The chemical problem at this site is that it mixes several kinds of surface. The target, a YwqK family antitoxin from Nocardia, presents strands and loops where acidic side chains, glutamines and backbone groups lie among aromatic and aliphatic patches. A nanobody has to cover the greasy parts while compensating the polar ones for the water they lose.

Target sequence: MKRIDLAVDAVSYADDQRLEHDGEPFTGEVVEQVGGQLVSQQFYVDGIAHGPEREWWADGGRKAEGEMRHGMPVGVHRFWHRNGQLAEEREFDDAGRMIRRRKWDENGDPVEIAAGRRARRGI

Starting nanobody: QVQLQESGGGLVQAGGSLRLSCAASGNDIYFYAVGWYRQAPGKEREFVAGILGLVRIYADSVKGRFTISRDNAKNTVYLQMNSLKPEDTAVYYCAAADFASGKTYWGQGTQVTVSS

Modelled complex:
Amino acid sequence: MKRIDLAVDAVSYADDQRLEHDGEPFTGEVVEQVGGQLVSQQFYVDGIAHGPEREWWADGGRKAEGEMRHGMPVGVHRFWHRNGQLAEEREFDDAGRMIRRRKWDENGDPVEIAAGRRARRGI
Amino acid sequence: QVQLQESGGGLVQAGGSLRLSCAASGNDIYFYAVGWYRQAPGKEREFVAGILGLVRIYADSVKGRFTISRDNAKNTVYLQMNSLKPEDTAVYYCAAADFASGKTYWGQGTQVTVSS
């Protein structure tokens, strides 16, 4: 599997937002590192996000995890506060539409999403 | 589907700064691949910067000078342009891809003119 590092490799979006490297839609792993620490990891097929997505704080703590399928989020995407507490879950159906959203503060206490009963659908 | 509206263009002297905005409506912009593009007279449109999730990418010609960002509460993507040069003169467009439908949604563009 090919790997590109955003710190050293040139990339662009085509007009249809496909990720390109060397003038071609990219298939493989895309990473970003800061001071040698991995801070993001994504996977692409034909320039479209497809597979696991992970992000880390600069100190190495987890920041976000989820999965993409043909450019759409699927399943549960999780986000963490810098202190390691779960901050948010967004659940998506197979068409990339958000069907549930839950939030917690830095103490792990639930945060009510007053507009969440009428939250936006889809992406 | 999503609708996009650019703003923030204008005339600026070389070395100056501008911030462009791409306000989205209809859907949560966080999960779209959003790109800024520019087109100078007589030239092909070219990629400037893109954002998906927290990942940000830049064309080599703007690295270190331009910063893309997103404000989720305002459903808006920004392009902060610093150290502007006359060659940055162009109409700037934002675009968002909906890969489920195979459609790309474009804003109408905002003019940036950098005088020497």

All structures and binding effects here come from a computer model's assessment of the interface, and none was measured. Numbering runs sequentially along each chain, with no antibody scheme. Each design is built on, and compared with, the best one so far, called the parent sequence.

The first design carries Y30R in CDR1, and predicted binding is much weaker. The binder's Tyr30 rests against target Phe79, whereas the arginine version has no reliable docked position. Trading an aromatic contact for a positive charge is a plausible cause.

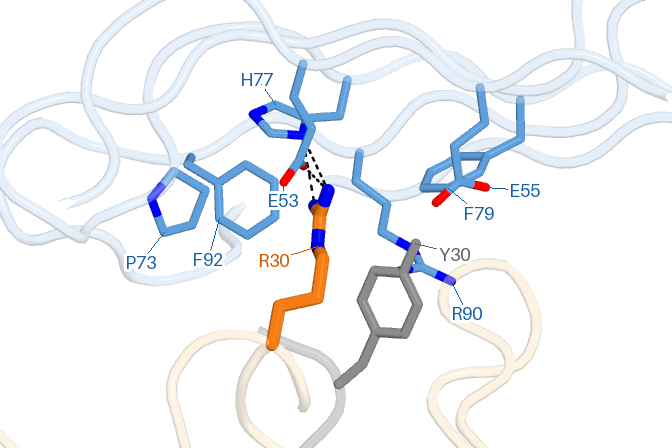
Y30R is shown with the old side chain gray, the new one orange, and target residues including Phe79, Arg90 and Phe92 blue. These views use one predicted model apiece and draw its polar contacts as dashes; the description keeps to bonds found in a majority of the models.

Y30L/G35D/V55I/Y58H, spanning CDR1 and CDR2, is predicted to bind far more weakly. In the parent sequence, Tyr30 meets target Phe79, Gly35 makes a backbone hydrogen bond to target Gln17, Val55 leans on target Gln42, and Tyr58 grazes target Val11. No trustworthy complex emerges afterward, and the loss cannot be assigned to any one swap.

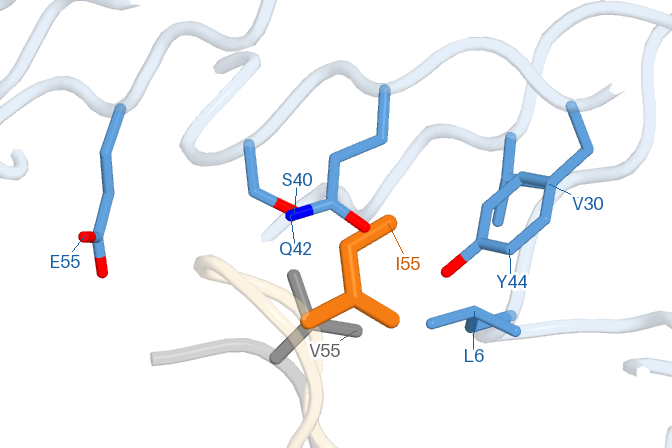
V55I is shown with target Leu6, Gln42 and Tyr44.

With F31V in CDR1, predicted binding is essentially unchanged, and the swap is not kept. The phenylalanine covers target Pro73, Arg90 and Phe92, while valine reaches only Pro73. A smaller hydrophobe apparently suffices in this background.

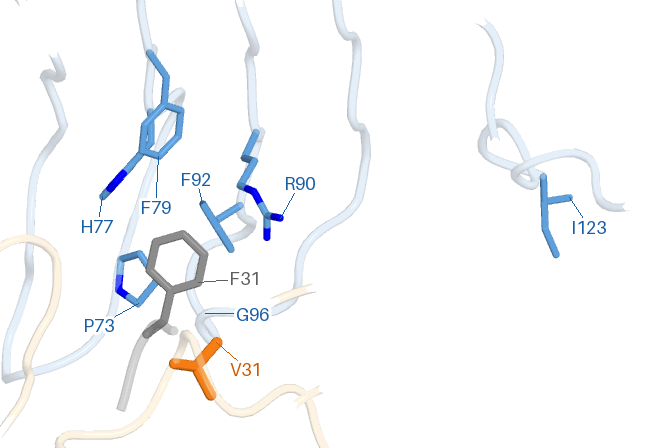
F31V appears beside target Pro73, Arg90 and Phe92.

A95L, at the base of CDR3, is computed to be unfavorable. The alanine only brushes target Gln17, and the leucine design cannot be placed with confidence. A branched, nonpolar side chain may be a poor neighbor for that amide.

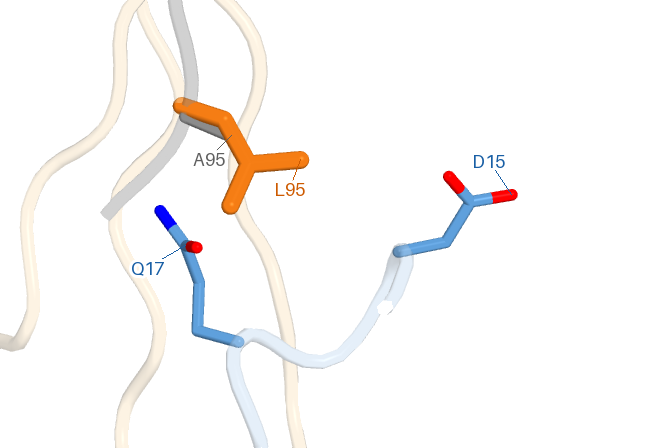
A95L is drawn with target Asp15 and Gln17.

For F31D/A33T/G50S/I51T, predicted binding is much weaker. Beforehand, binder Phe31 covers the patch around target Pro73, binder Ala33 fits against target Tyr13 and Gln17, and CDR2 residues Gly50 and Ile51 skim the same tyrosine. Every swap adds polarity, which could make burial costlier, but there is no dependable structure to check this against.

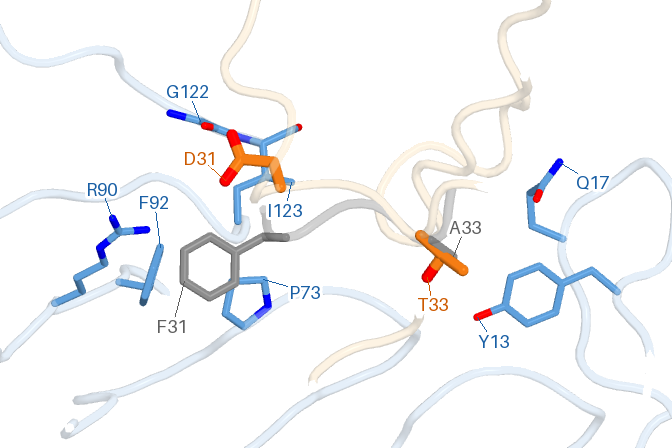
F31D/A33T is overlaid on the parent sequence's pose, near target Tyr13, Gln17, Pro73 and Phe92.

F99L in CDR3 is computed to be strongly unfavorable. The binder's ring lies against target Gln17, Ile48, His70 and Gly71, and with leucine the binding mode becomes uncertain. Hydrophobicity alone seems insufficient here, perhaps because spanning those residues takes a broad, flat side chain.

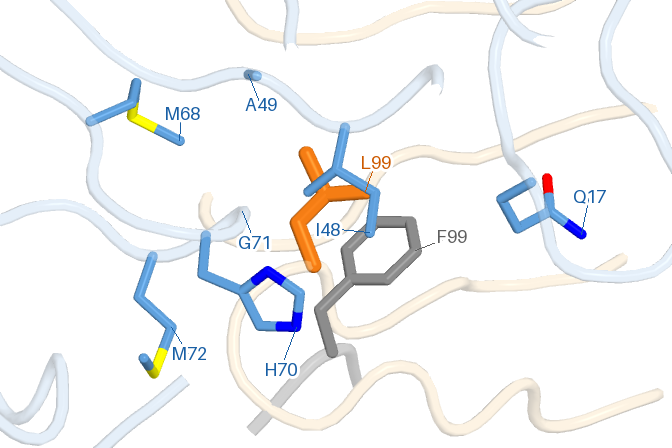
F99L is overlaid on the parent sequence's pose, among target Gln17, Ile48, His70 and Gly71.

The design with L52Q in CDR2 is predicted to bind more tightly and becomes the parent sequence. Leucine makes only glancing contact with target Tyr13, Gln42, Tyr44 and Ala49. Glutamine does the same and also brushes target Met68 and Gly71. An amide may suit this partly polar spot, though such light contacts do not really explain the gain.

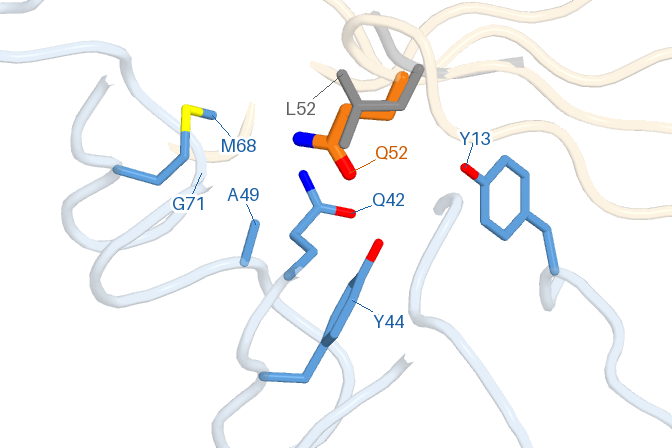
L52Q is shown among target Tyr13, Gln42, Tyr44, Ala49, Met68 and Gly71.

Next is F99Y, for which predicted binding is weaker. In this parent sequence Phe99 contacts target Gln17, Arg18, Ile48 and His70. Tyrosine hydrogen-bonds to the backbone of target Asp16 and Gln17, but its packing is confined to target Ile48 and Gly71, and binder Tyr37 loses contact with target Asp15. The new bonds apparently fail to repay the lost packing.

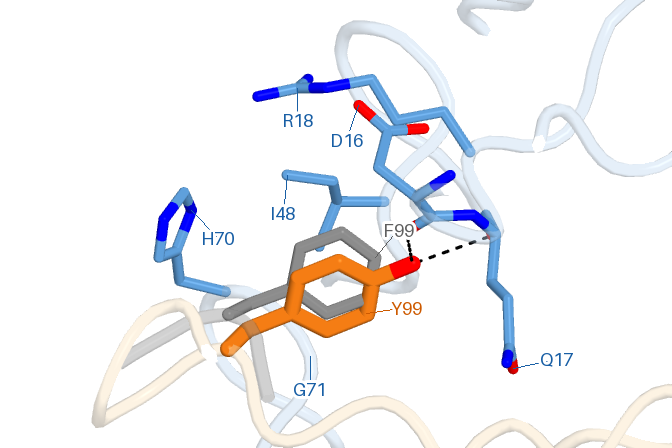
F99Y appears with target Asp16, Gln17, Arg18 and Ile48.

A95Q is computed to be neutral and is not carried forward. Where alanine hardly reaches target Gln17, glutamine packs and hydrogen-bonds with it and also bonds to the backbone of target Asp15. Binder Ala33 and Asp60 gain contacts too. Polar groups already bond to water, so additional hydrogen bonds can be an even trade. Since leucine is unfavorable here, chemistry or shape probably matters more than size.

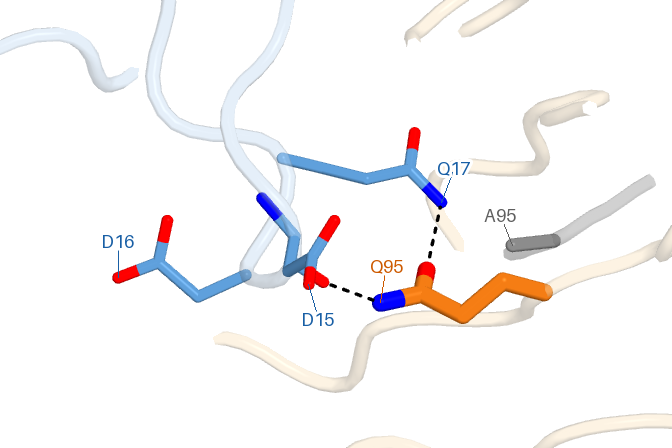
A95Q is drawn beside target Asp15, Asp16 and Gln17.

L54R in CDR2 leaves predicted binding about where it was, so leucine stays. Leucine touches target Glu55 and Lys63 and makes a backbone hydrogen bond to that glutamate. Arginine replaces this bond with a salt bridge and reaches target Phe79, but brings its charge close to target Lys63. The gains and penalties may cancel.

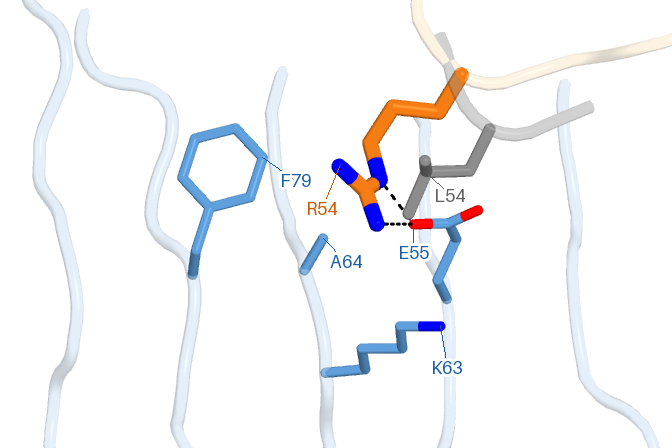
L54R is shown with target Glu55, Lys63 and Phe79.

With F31Y/S101R, predicted binding is stronger, and both swaps enter the parent sequence. Binder residue 31 shifts from target Pro73 and Phe92 to target Met72, Pro73 and Gly96. Elsewhere, binder Leu54 picks up target Arg54, and binder Asn72 picks up target Arg90. CDR3 residue 101 has no persistent contact before or after, but neither swap is tested alone, so the credit belongs to the pair.

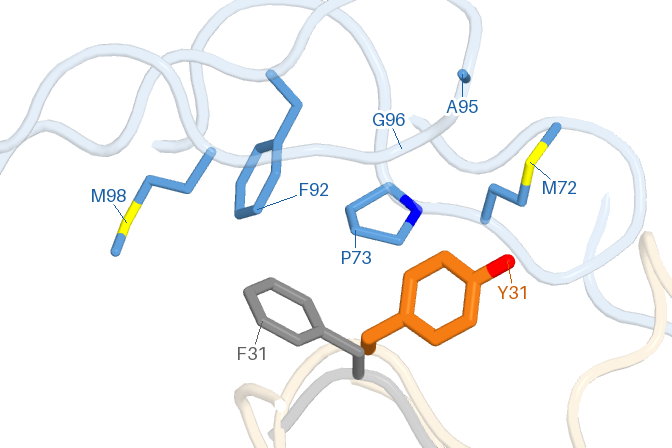
F31Y appears among target Met72, Pro73, Phe92 and Gly96.

Y30R, tried on this parent sequence, is predicted to bind far more weakly. Binder Tyr30 now hydrogen-bonds to target Glu53 and His77 and nestles against target His77, Phe79 and Phe92. Arginine gives all of that up and lands near target Arg90, while binder Tyr31 slides off target Met72 and Gly96 onto Phe92. Lost aromatic packing plus charge repulsion would account for the result in both backgrounds.

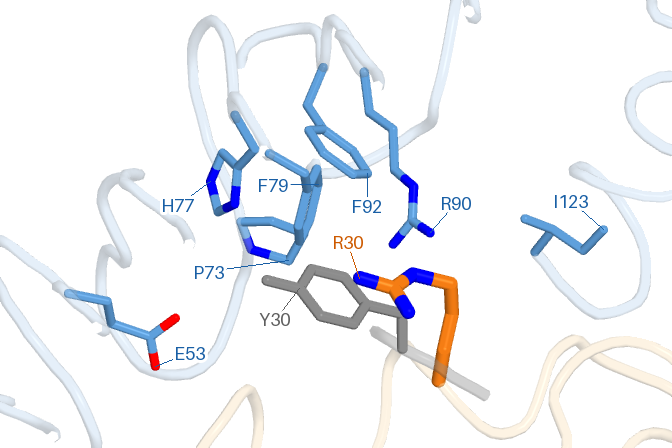
Y30R is drawn with target Glu53, His77, Phe79, Arg90 and Phe92.

Y31L/Q52W/V55L/A97L is computed to be highly unfavorable. Binder Gln52 has been making backbone hydrogen bonds to target Tyr13 and Gln42. Tryptophan instead spreads over target Tyr13, Tyr44, Ile48 and Ala49 and bonds to the backbone of target Gly71. Binder Leu55 adds target Leu6 and Tyr44, binder Leu31 sits on target Pro73 and Phe92, and binder Leu97 stays on target Gln17. Meanwhile, framework Tyr37 and Arg45 let go of target Asp15, and binder Val34 loses its bond to target Gln17. The combined bulk may be prying that end of the interface apart.

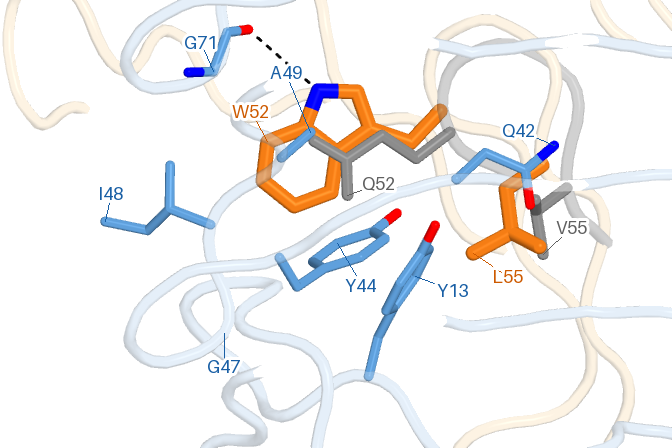
Q52W/V55L is shown near target Tyr13, Gln42, Tyr44 and Gly71.

A97G in CDR3 is computed to be favorable and joins the parent sequence. Alanine's packing against target Gln17 gives way to a backbone hydrogen bond. That glutamine also gains a bond from binder Tyr37 while losing those from binder Val34, Gly35 and Ala95. Binder Gln52 and Phe99 add contacts with target Met68 and Asp16, respectively. Removing the methyl group plausibly lets the glutamine settle into a better position.

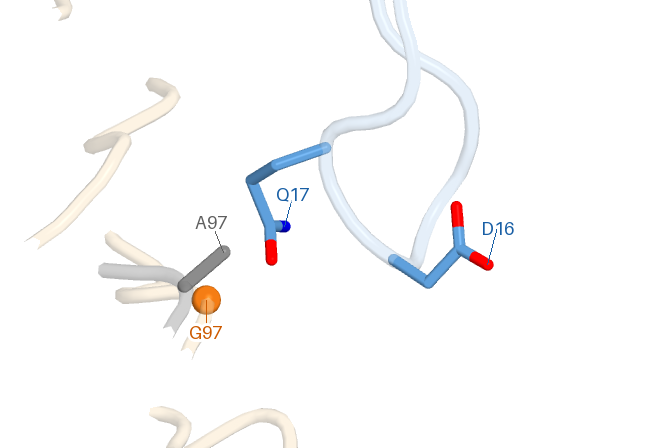
A97G is drawn next to target Asp16 and Gln17.

The design G53T/L54F/V55T/F99Y is predicted to bind much more tightly, and all four swaps are kept. In CDR2, Gly53 scarcely reaches target Glu53, whereas threonine hydrogen-bonds to it and to target Gln42. Binder Phe54 keeps leucine's contacts with target Glu53, Arg54, Glu55 and Ala64 and extends to target Ser40 and Gln42. Binder Thr55 retains valine's packing against that glutamine and adds a hydrogen bond.

In CDR3, Tyr99 trades much of phenylalanine's packing for bonds to the backbone of target Asp16, Gln17 and Arg18, while staying on target Ile48. CDR1 adjusts as well, with Tyr31 taking over Tyr30's bond to target His77. F99Y alone was unfavorable earlier, so either the CDR2 swaps outweigh it or the new background suits it better. This design cannot separate the two.

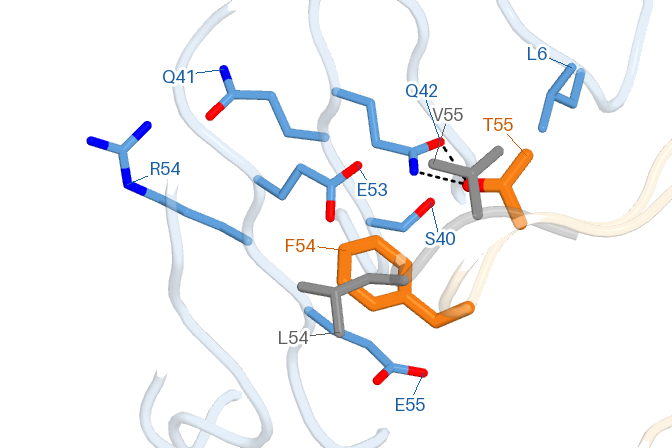
L54F/V55T appears with target Ser40, Gln42, Glu53, Arg54 and Glu55.

After I57N in CDR2, predicted binding is far weaker. Isoleucine covers target Leu6, Val11, Ser12 and Tyr13. Asparagine still touches the leucine and valine and hydrogen-bonds to the tyrosine, but burying an amide against aliphatic side chains is probably costly. Despite some new contacts elsewhere, binder Tyr37 loses target Asp15 and binder Gly97 loses its bond to target Gln17.

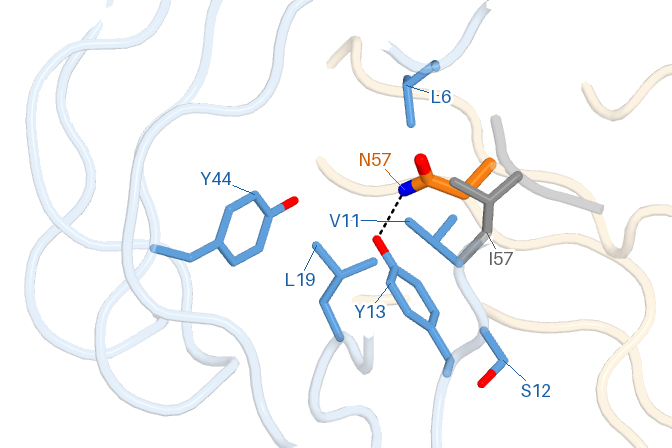
I57N is shown among target Leu6, Val11, Ser12 and Tyr13.

G97S makes little difference to predicted binding, so glycine stays. Serine preserves the backbone bond to target Gln17 and adds bonds to that residue and the backbone of target Asp16. However, binder Thr104 loses its own bond to the glutamine, which suggests another even exchange.

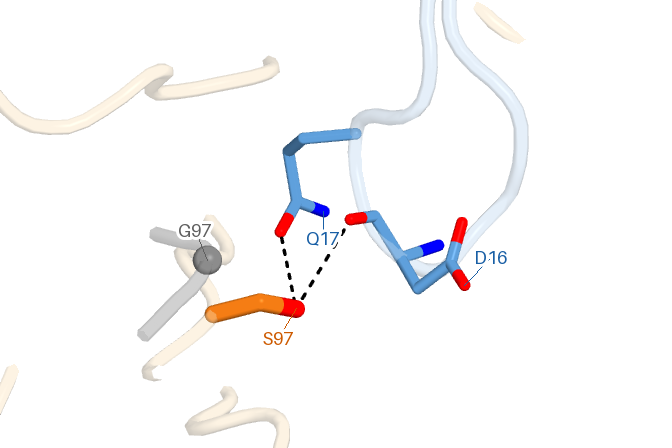
G97S is drawn beside target Asp16 and Gln17.

The best design overall carries F31Y/L52Q/G53T/L54F/V55T/A97G/F99Y/S101R. It is predicted to bind much more tightly than the starting nanobody, with a confidently modelled interface.

Final sequence: QVQLQESGGGLVQAGGSLRLSCAASGNDIYYYAVGWYRQAPGKEREFVAGIQTFTRIYADSVKGRFTISRDNAKNTVYLQMNSLKPEDTAVYYCAAGDYARGKTYWGQGTQVTVSS

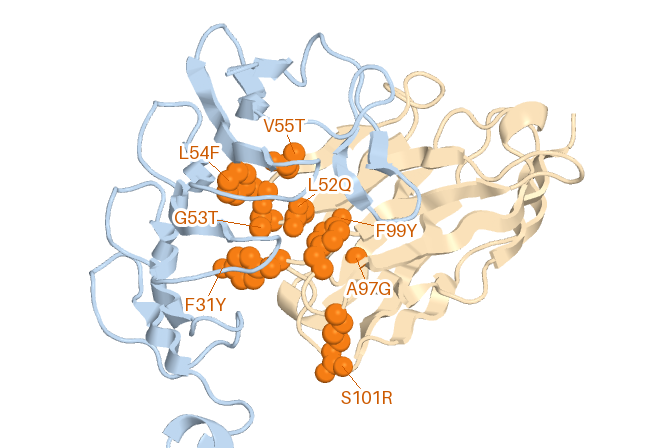
The whole final complex is shown with the target pale blue, the binder pale orange, and side chains that differ from the start as orange spheres.

For this target, the predictions favor ring and aliphatic anchors with small polar residues between them. Binder position 30 favors tyrosine against target Phe79, and position 57 a hydrophobe such as isoleucine over target Leu6 and Val11. Binder position 99 favors an aromatic ring against target Ile48, though a benefit from its hydroxyl is unproven. Position 31, over target Pro73, appears more forgiving. In CDR2, glutamine is favored at 52, and the best combination has threonine, phenylalanine and threonine at 53 to 55, offering both hydroxyls and packing around target Gln42 and Glu53. Binder position 97 favors glycine or serine beside target Gln17, with framework Tyr37 and Arg45 holding target Asp15 nearby.

The predictions argue against positive charge near target Arg90, an amide on the patch around target Leu6, leucine at binder positions 95 and 99, and bulky combinations that disturb the framework contacts. Extra hydrogen bonds or a salt bridge do not by themselves improve predicted binding, so weigh each against the packing and solvation it replaces.